# Reviewing a nanobody against a bacterial nucleotidyl transferase domain

An aspartate near the end of a helix marks this site, with leucines beside it and a glutamine in the loop beyond. The target is a bacterial polymerase nucleotidyl transferase domain-containing protein, and the binder is a nanobody. All structures and binding outcomes here are computed, with nothing measured.

Target sequence: MATSSTLDTVQIELPLAAIAALCRKYGVEELAIFGSALRDDFRPSSDVDFLVVFTNDDYGPWMSKLIDLEAELSDLLQRKVDLISKRGVEQSRNWIKRKNILQAAKVIYES

Starting nanobody: EVQLVESGGGLVQAGGSLRLSCAASGFTVSKYAMTWYRQAPGKEREWVAAIFRSGSTLYADSVKGRFTISRDNSKNTVYLQMNSLKPEDTAVYYCNVYLRYSGDPYERYWGQGTQVTVSS

Predicted structure:
């Protein structure tokens, strides 16, 4: 379970135990929150953005782990969730995007 | 108005079974993830189980294999079947939904809870 001190800037209440169980279900190595959920401009209608690392980079057939985990996180949080590959961001040629996302993200689950 | 009413708790011997019910009104249970939590005296509220819109289920490690969450959409009711009960399962059990009320931010809604007491 992620420590509560790393989440004091998160603008949405997170059901961390349920999120951890979802991460174990899908073989997640790391899940981090980023974007507007960490800022004062977060709104009730705002999406919630996560970076994900799957164990052994295993996304399942046809990206099924990414798709299914995103849907269940959206159900759990009752809002649109954008679940994005951390490895994909790390490999982006856009160094400004890479820097901004990776530096701001806060880890909420590690296997 | 959103309301959740838990029932089915009671006193049971270790190894026994109980089925809890969560009757919902003001929303349709099949359109939201529904969850069970529990709280033992002097402890923090602990997540137990979830059922998603798809019907997929999820369980805390401490209850996996012993508890089953389900729903009956015709009765707008969620259930928690608890088997092989242990004294450690003694708690007040709450159902919960996270949904939007009247255009406000999404909020968690709780029932009043039902007491489960497991004696050795």
């Amino acid at each position: 379970m992620a420590t509560s001190s790393t989440l004091d800037t998160v603008q949405i209440e997170l059901p961390l135990a349920a999120i951890a169980a979802l991460c174990r279900k899908y073989g997640v190595e790391e899940l981090a929150i980023f974007g507007s959920a960490l800022r004062d401009d977060f709104r009730p209608s705002s999406d919630v953005d996560f970076l994900v690392v799957f164990t052994n980079d295993d996304y399942g057939p046809w990206m099924s782990k990414l798709i299914d985990l995103e849907a269940e996180l959206s159900d759990l949080l009752q809002r649109k969730v954008d679940l994005i590959s951390k490895r994909g961001v790390e490999q982006s040629r856009n160094w400004i995007k890479r820097k901004n996302i990776l530096q701001a993200a806060k880890v909420i689950y590690e296997s | 108005e959103v309301q959740l009413v838990e029932s089915g708790g009671g006193l049971v011997q270790a190894g026994g079974s109980l089925r809890l019910s969560c009757a919902a009104s003001g929303f349709t249970v099949s359109k939201y993830a529904m969850t069970w939590y529990r709280q033992a005296p002097g402890k923090e509220r602990e997540w137990v189980a979830a059922i998603f819109r798809s019907g997929s289920t999820l369980y805390a490690d401490s209850v996996k294999g012993r508890f089953t969450i389900s729903r009956d959409n015709s009765k707008n009711t969620v259930y928690l079947q608890m088997n092989s009960l242990k004294p450690e399962d003694t708690a007040v059990y709450y159902c919960n939904v996270y949904l939007r009320y009247s255009g406000d931010p999404y909020e968690r809604y709780w029932g009043q809870g039902t007491q489960v007491t497991v004696s050795s």

Numbering is sequential along each chain and follows no antibody scheme. The aspartate is target D75, initially met by binder A33, F52 and R53. Binder W47 and L58 lie against the target helix spanning A17 to K25, while CDR3 reaches target Q78 and P44. Each round edits the parent, the best design so far.

## Round 1: Y32W, Y59R, Y98E, P105L

Predicted affinity decreases sharply. In the parent, binder Y32 and Y98 rest on target Q78, P105 meets target P44, and Y59 grazes target A21. Putting glutamate where Y98 covers target L77 may be costly, but the variant has no reliable pose to check.

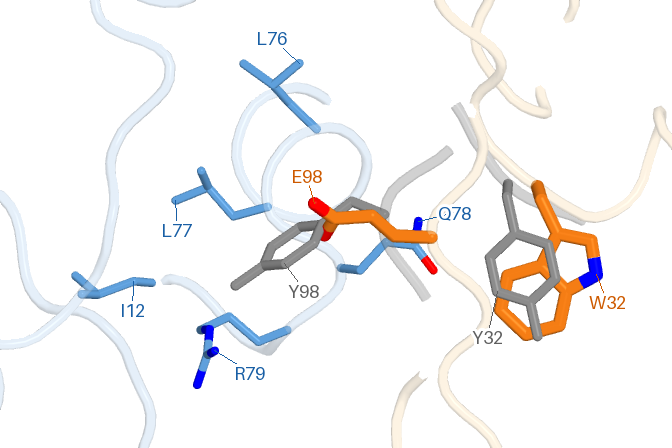
Binder Y98E and Y32W near target L77 and Q78, with old side chains gray, new ones orange and target residues blue. In every panel, a dashed line is a polar contact in that particular model; only those that persist from model to model count as bonds in the text.

## Round 2: R53S, Y98K, L99I, G103Y

Computed binding goes up, and this becomes the parent. In CDR2, S53 trades arginine's salt bridge to target D75 for a side-chain hydrogen bond and keeps the backbone one. Binder A33 adds a backbone bond to D75, and F52 reaches target L76. A small hydroxyl may let the loops settle around the carboxylate, though no edit is isolated. In CDR3, K98 keeps target Q78 but leaves L77, I99 brushes Q78, and Y103 makes no steady contact.

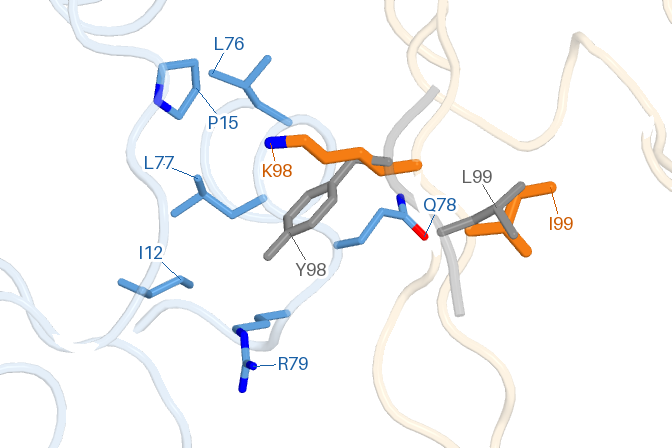
Binder Y98K and L99I beside target L77 and Q78.

## Round 3: Y32M, A33L, F52I, R100W

The result is a large predicted loss, with no dependable pose. Leucine may crowd target D75 where binder A33 sits, and isoleucine lacks the flat ring F52 lays across target L22 and L76. Binder Y32 and R100, both against target Q78, change too.

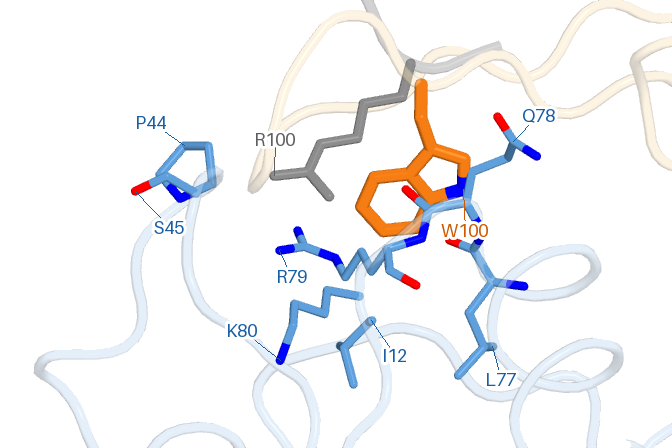
Binder R100W near target Q78 and R79, overlaid on the parent's pose.

## Round 4: S56Y, L58I, Y59G, R100I

This variant ranks far worse and cannot be placed confidently. Binder S56 hydrogen-bonds to target K25 and E72, a spacing tyrosine probably cannot match. The isoleucines reshape binder contacts with target L22 at position 58 and target R79 at 100, while G59 may loosen CDR2.

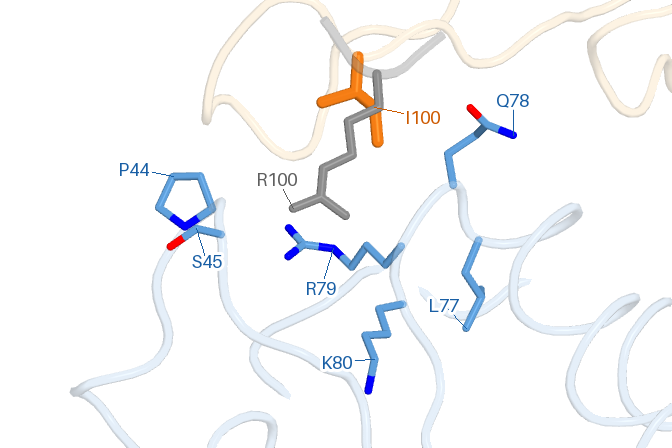
Binder R100I near target Q78 and R79, overlaid on the parent's pose.

## Round 5: A33G, S54K, R100H, Y106I

Predicted affinity decreases. Binder G33 loses alanine's packing and backbone bond to target D75, and H100 moves from target Q78 and R79 to S45. Binder S56 also releases target K25. The new packing of I106 on target R79 and K54's faint touch on D75 apparently cannot compensate.

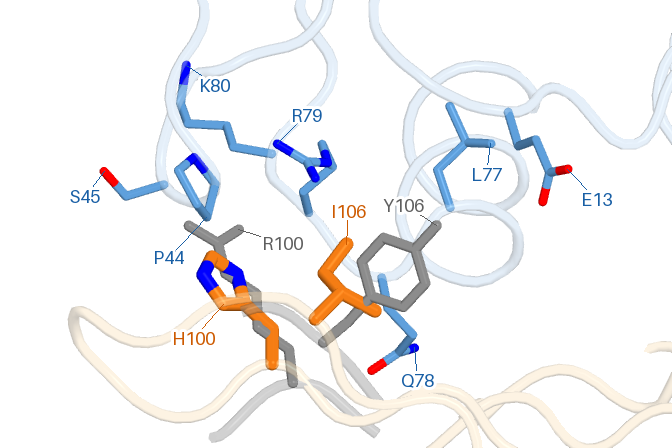
Binder R100H and Y106I around target S45, Q78 and R79.

## Round 6: Y32N, S53A, L58F, R100Q

Computed binding drops steeply, leaving the pose uncertain. Binder A53 lacks the hydroxyl that bonds to target D75, and F58 may be too bulky against target A21 and L22. N32 and Q100 also shorten the binder side chains flanking target Q78.

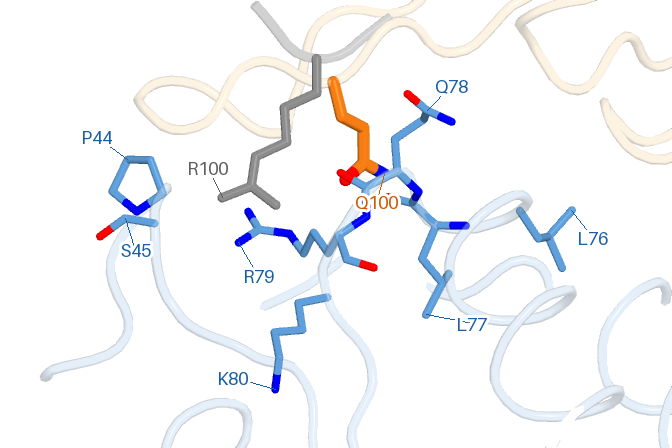
Binder R100Q beside target Q78 and R79, overlaid on the parent's pose.

## Round 7: F52Y, L58Y, K98Y, Y101K

The set is computed to be strongly unfavorable, and no reliable complex emerges. Binder positions 52 and 58 both cover target L22, where added hydroxyls could be buried without partners. Y98 restores the starting residue near target Q78, and position 101 has no steady contact in the parent.

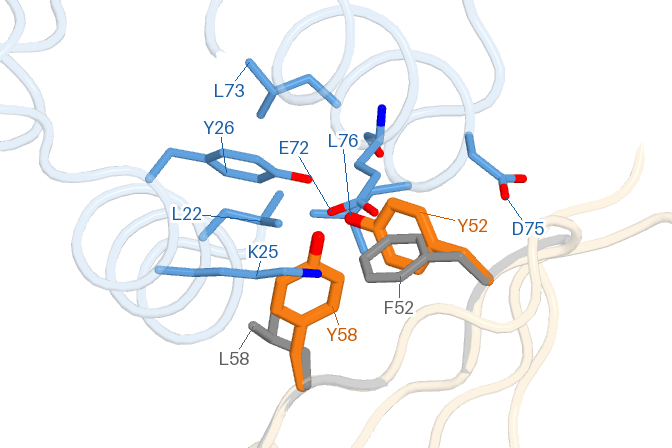
Binder F52Y and L58Y around target L22, K25 and E72, overlaid on the parent's pose.

## Round 8: Y32V, F52Y, L58M, I99L

A large predicted loss follows, without a trustworthy pose. Tyrosine again replaces binder F52, while flexible methionine may fit target A21 and L22 less snugly than L58. The other edits alter the binder's contact with target Q78.

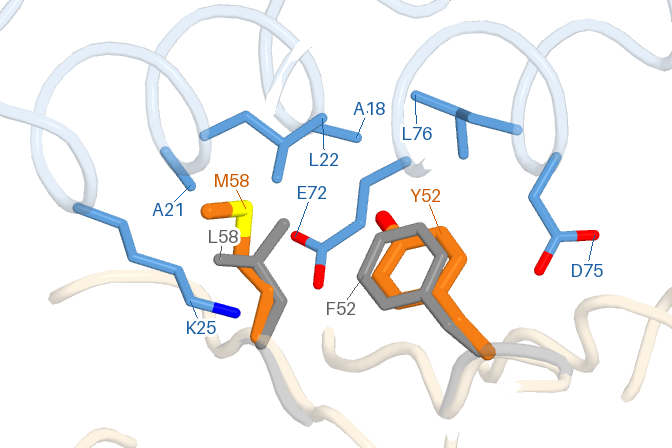
Binder F52Y and L58M near target A21, L22 and E72, overlaid on the parent's pose.

## Round 9: S56D, I99V, R100L

Predicted affinity falls a long way, and the binder's placement is unresolved. Aspartate at binder 56 could pair with target K25 but would probably repel E72, whereas serine bonds to both. V99 trims a marginal contact, and L100 removes arginine's reach along target Q78 and R79.

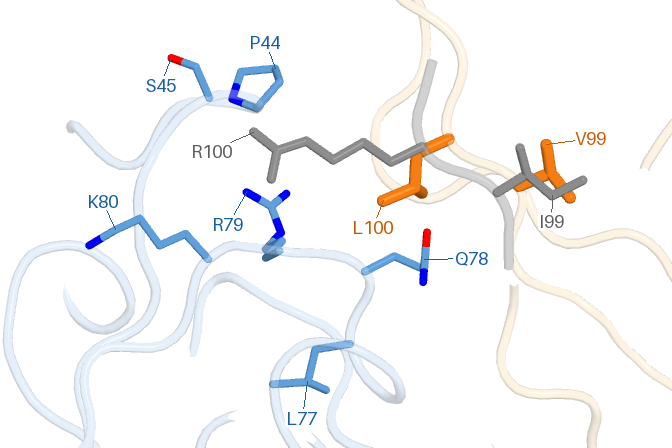
Binder R100L and I99V near target Q78 and R79, overlaid on the parent's pose.

## Round 10: K31L, F52M, S53D, R100Q

This design ranks far below the parent, with no credible pose. Binder D53 would face target D75 with a like charge, a plausible cause. Yet the binder also loses the F52 ring, R100 and K31, which grazes D75.

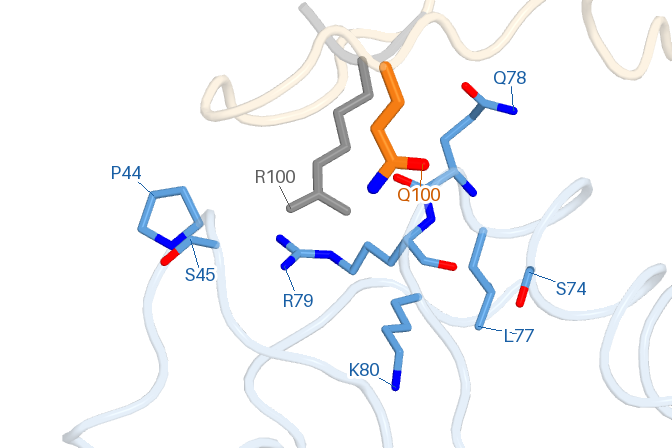
Binder R100Q near target S74, Q78 and R79, overlaid on the parent's pose.

## Round 11: Y32N, Y101E, D104Y, Y106P

These edits bring a predicted gain and are carried forward. Binder P106 packs on target Q78 and R79, where tyrosine only skimmed E13 and R79; proline may also stiffen CDR3. Binder K98 gains a salt bridge to target E13. N32 only brushes target D75 and Q78, Y104 grazes target P44, and E101 makes no steady contact. Y32N also appears in round 6, so its company there probably explains that loss.

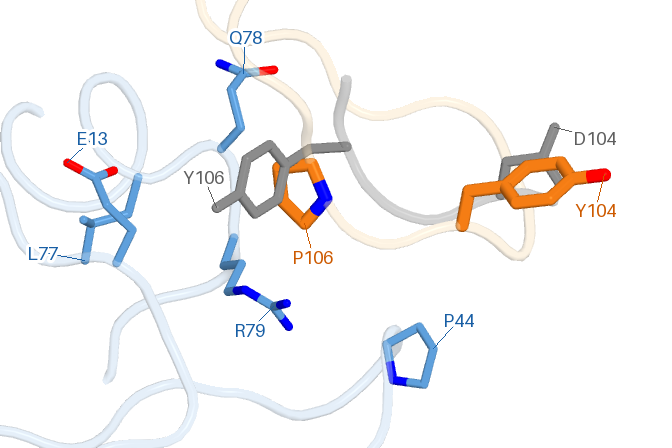
Binder Y106P and D104Y near target P44, Q78 and R79.

## Round 12: K31T, Y104R, R108E

Predicted affinity increases, making this the new parent. Binder T31 lightly touches target D75, R104 still grazes target P44, and E108 gives up arginine's salt bridge to target E13. Elsewhere, binder K98 loses target E13 and L77, and F52 leaves target L76. The benefit seems indirect: binder N32 now hydrogen-bonds to target Q78, and R100 to target S74 and Q78. The contacts do not show which edit drives this.

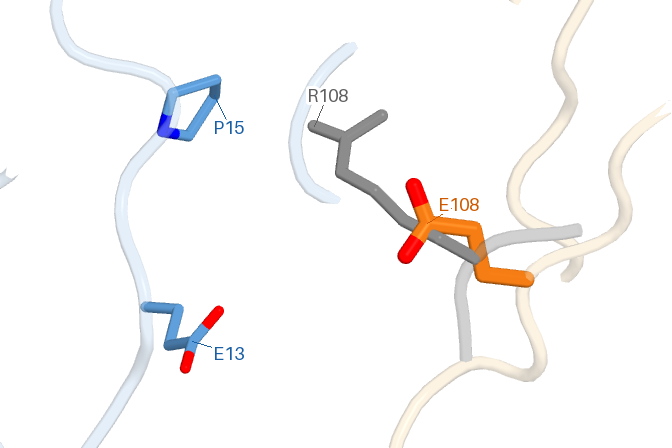
Binder R108E near target E13 and P15.

## Round 13: T31N, F52Y, P105D, P106V

Computed binding goes down sharply, and no pose is convincing. Besides adding a hydroxyl at binder 52, this removes the prolines resting on target P44, Q78 and R79, which may relax CDR3. N31 alters only a light contact with target D75.

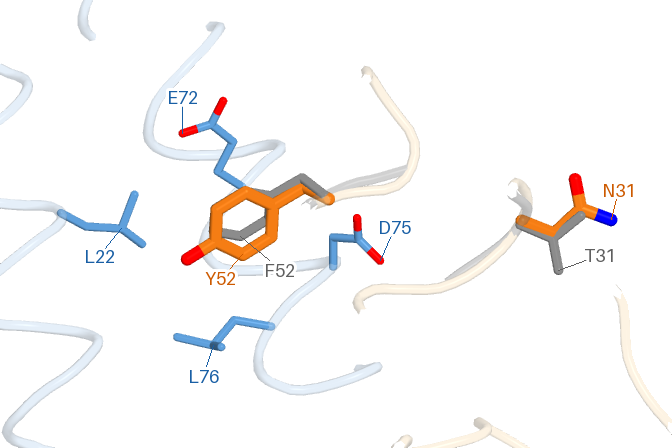
Binder F52Y and T31N near target L22, E72 and D75, overlaid on the parent's pose.

## Round 14: S56N, L58A, K98L

The variant ranks much worse. Binder N56 keeps target E72 but loses K25, which the backbone of binder T57 picks up. A58 barely reaches target L22, giving up leucine's packing along that helix. Although L98 adds contact with target L77, binder R100 loses hydrogen bonds to target S74 and the Q78 and R79 backbone. Both ends of the interface appear weakened.

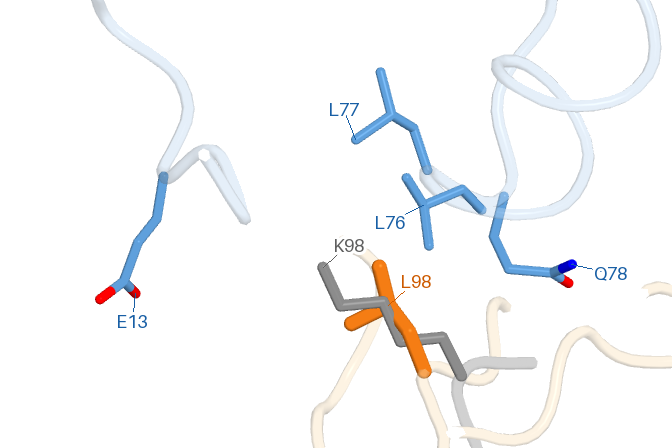
Binder K98L beside target L77 and Q78.

## Round 15: F52Y, Y103F, R104M

The predicted loss is large, with no secure pose. Binder Y103 and R104 only skim the target around P44, so suspicion falls on F52Y, which has accompanied a steep loss at every appearance. Its hydroxyl may not fit among target L22, E72 and D75, though it is never tested alone.

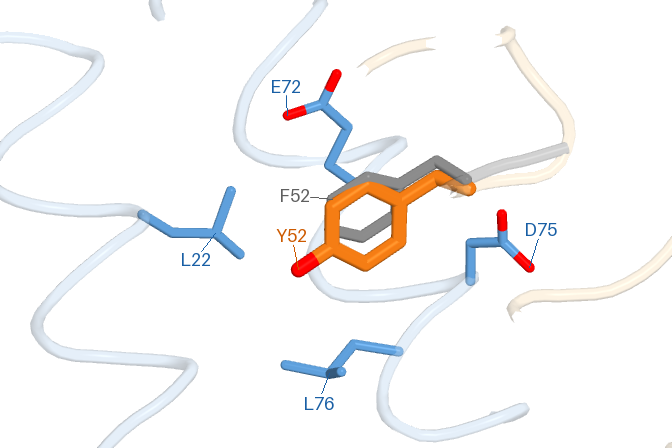
Binder F52Y among target L22, E72 and D75, overlaid on the parent's pose.

## Round 16: L58V, Y59P, P106V

The combination is computed to be unfavorable. Binder V58 holds target A21 but falls short of L22 and K25, while P59 still grazes A21. V106 keeps target Q78 but loses R79, and binder R100 sheds hydrogen bonds to target S74 and Q78. Renewed contact between binder F52 and target L76 seems too little to offset this.

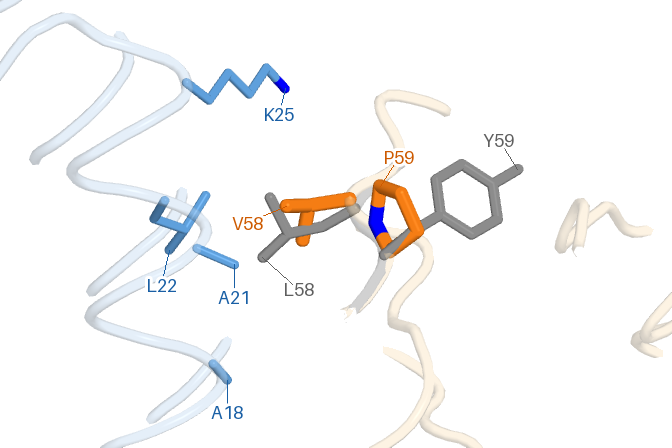
Binder L58V and Y59P near target A21, L22 and K25.

## Round 17: S56N, I99E, R100Y, P105N

Predicted affinity decreases greatly. Binder Y100 merely brushes target P44 and Q78, losing arginine's hydrogen bonds, and N56 again misses target K25. E99 drifts from target Q78, while N105 retains target P44. Binder E108 now sits near target E13, probably adding repulsion.

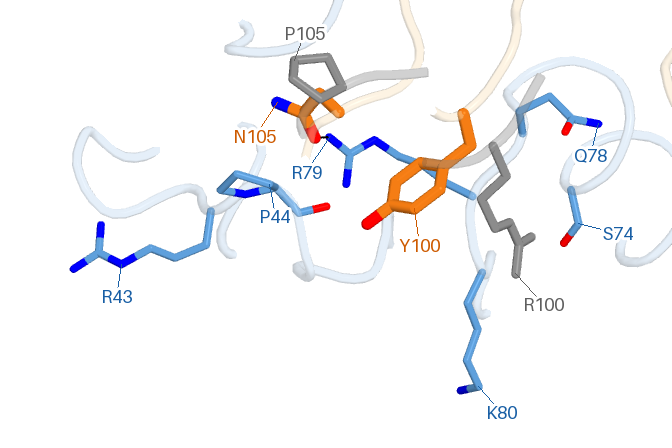
Binder R100Y and P105N near target P44, Q78 and R79.

## The final design and the target's preferences

The round 12 design is the best overall, combining the edits of rounds 2, 11 and 12. It ranks far above the start, with a confident predicted interface.

Final nanobody: EVQLVESGGGLVQAGGSLRLSCAASGFTVSTNAMTWYRQAPGKEREWVAAIFSSGSTLYADSVKGRFTISRDNSKNTVYLQMNSLKPEDTAVYYCNVKIRESYRPPEEYWGQGTQVTVSS

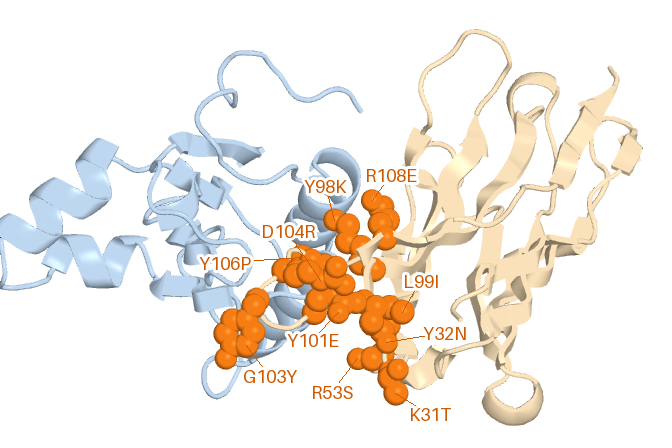
The final complex, with the target pale blue, the binder pale orange and side chains that differ from the start as orange spheres.

Because edits come in groups, preferences at single positions remain inferences. The predictions favor small binder residues around target D75: A33 and S53 offer backbone hydrogen bonds, and serine adds its hydroxyl. Neutral S56 suits the oppositely charged target pair K25 and E72. The nonpolar patch around target A18, A21 and L22 is covered by binder W47, F52 and L58, with binder D61 forming a nearby salt bridge to target R24.

Along target Q78 and R79, the models favor the long hydrogen-bond donor R100, supported by polar N32 and the packing of K98 and P106, with P105 on target P44. Salt bridges to target E13 appear dispensable. The predictions argue against tyrosine at binder 52, acids at 53 or 56, reshaping L58 and replacing R100.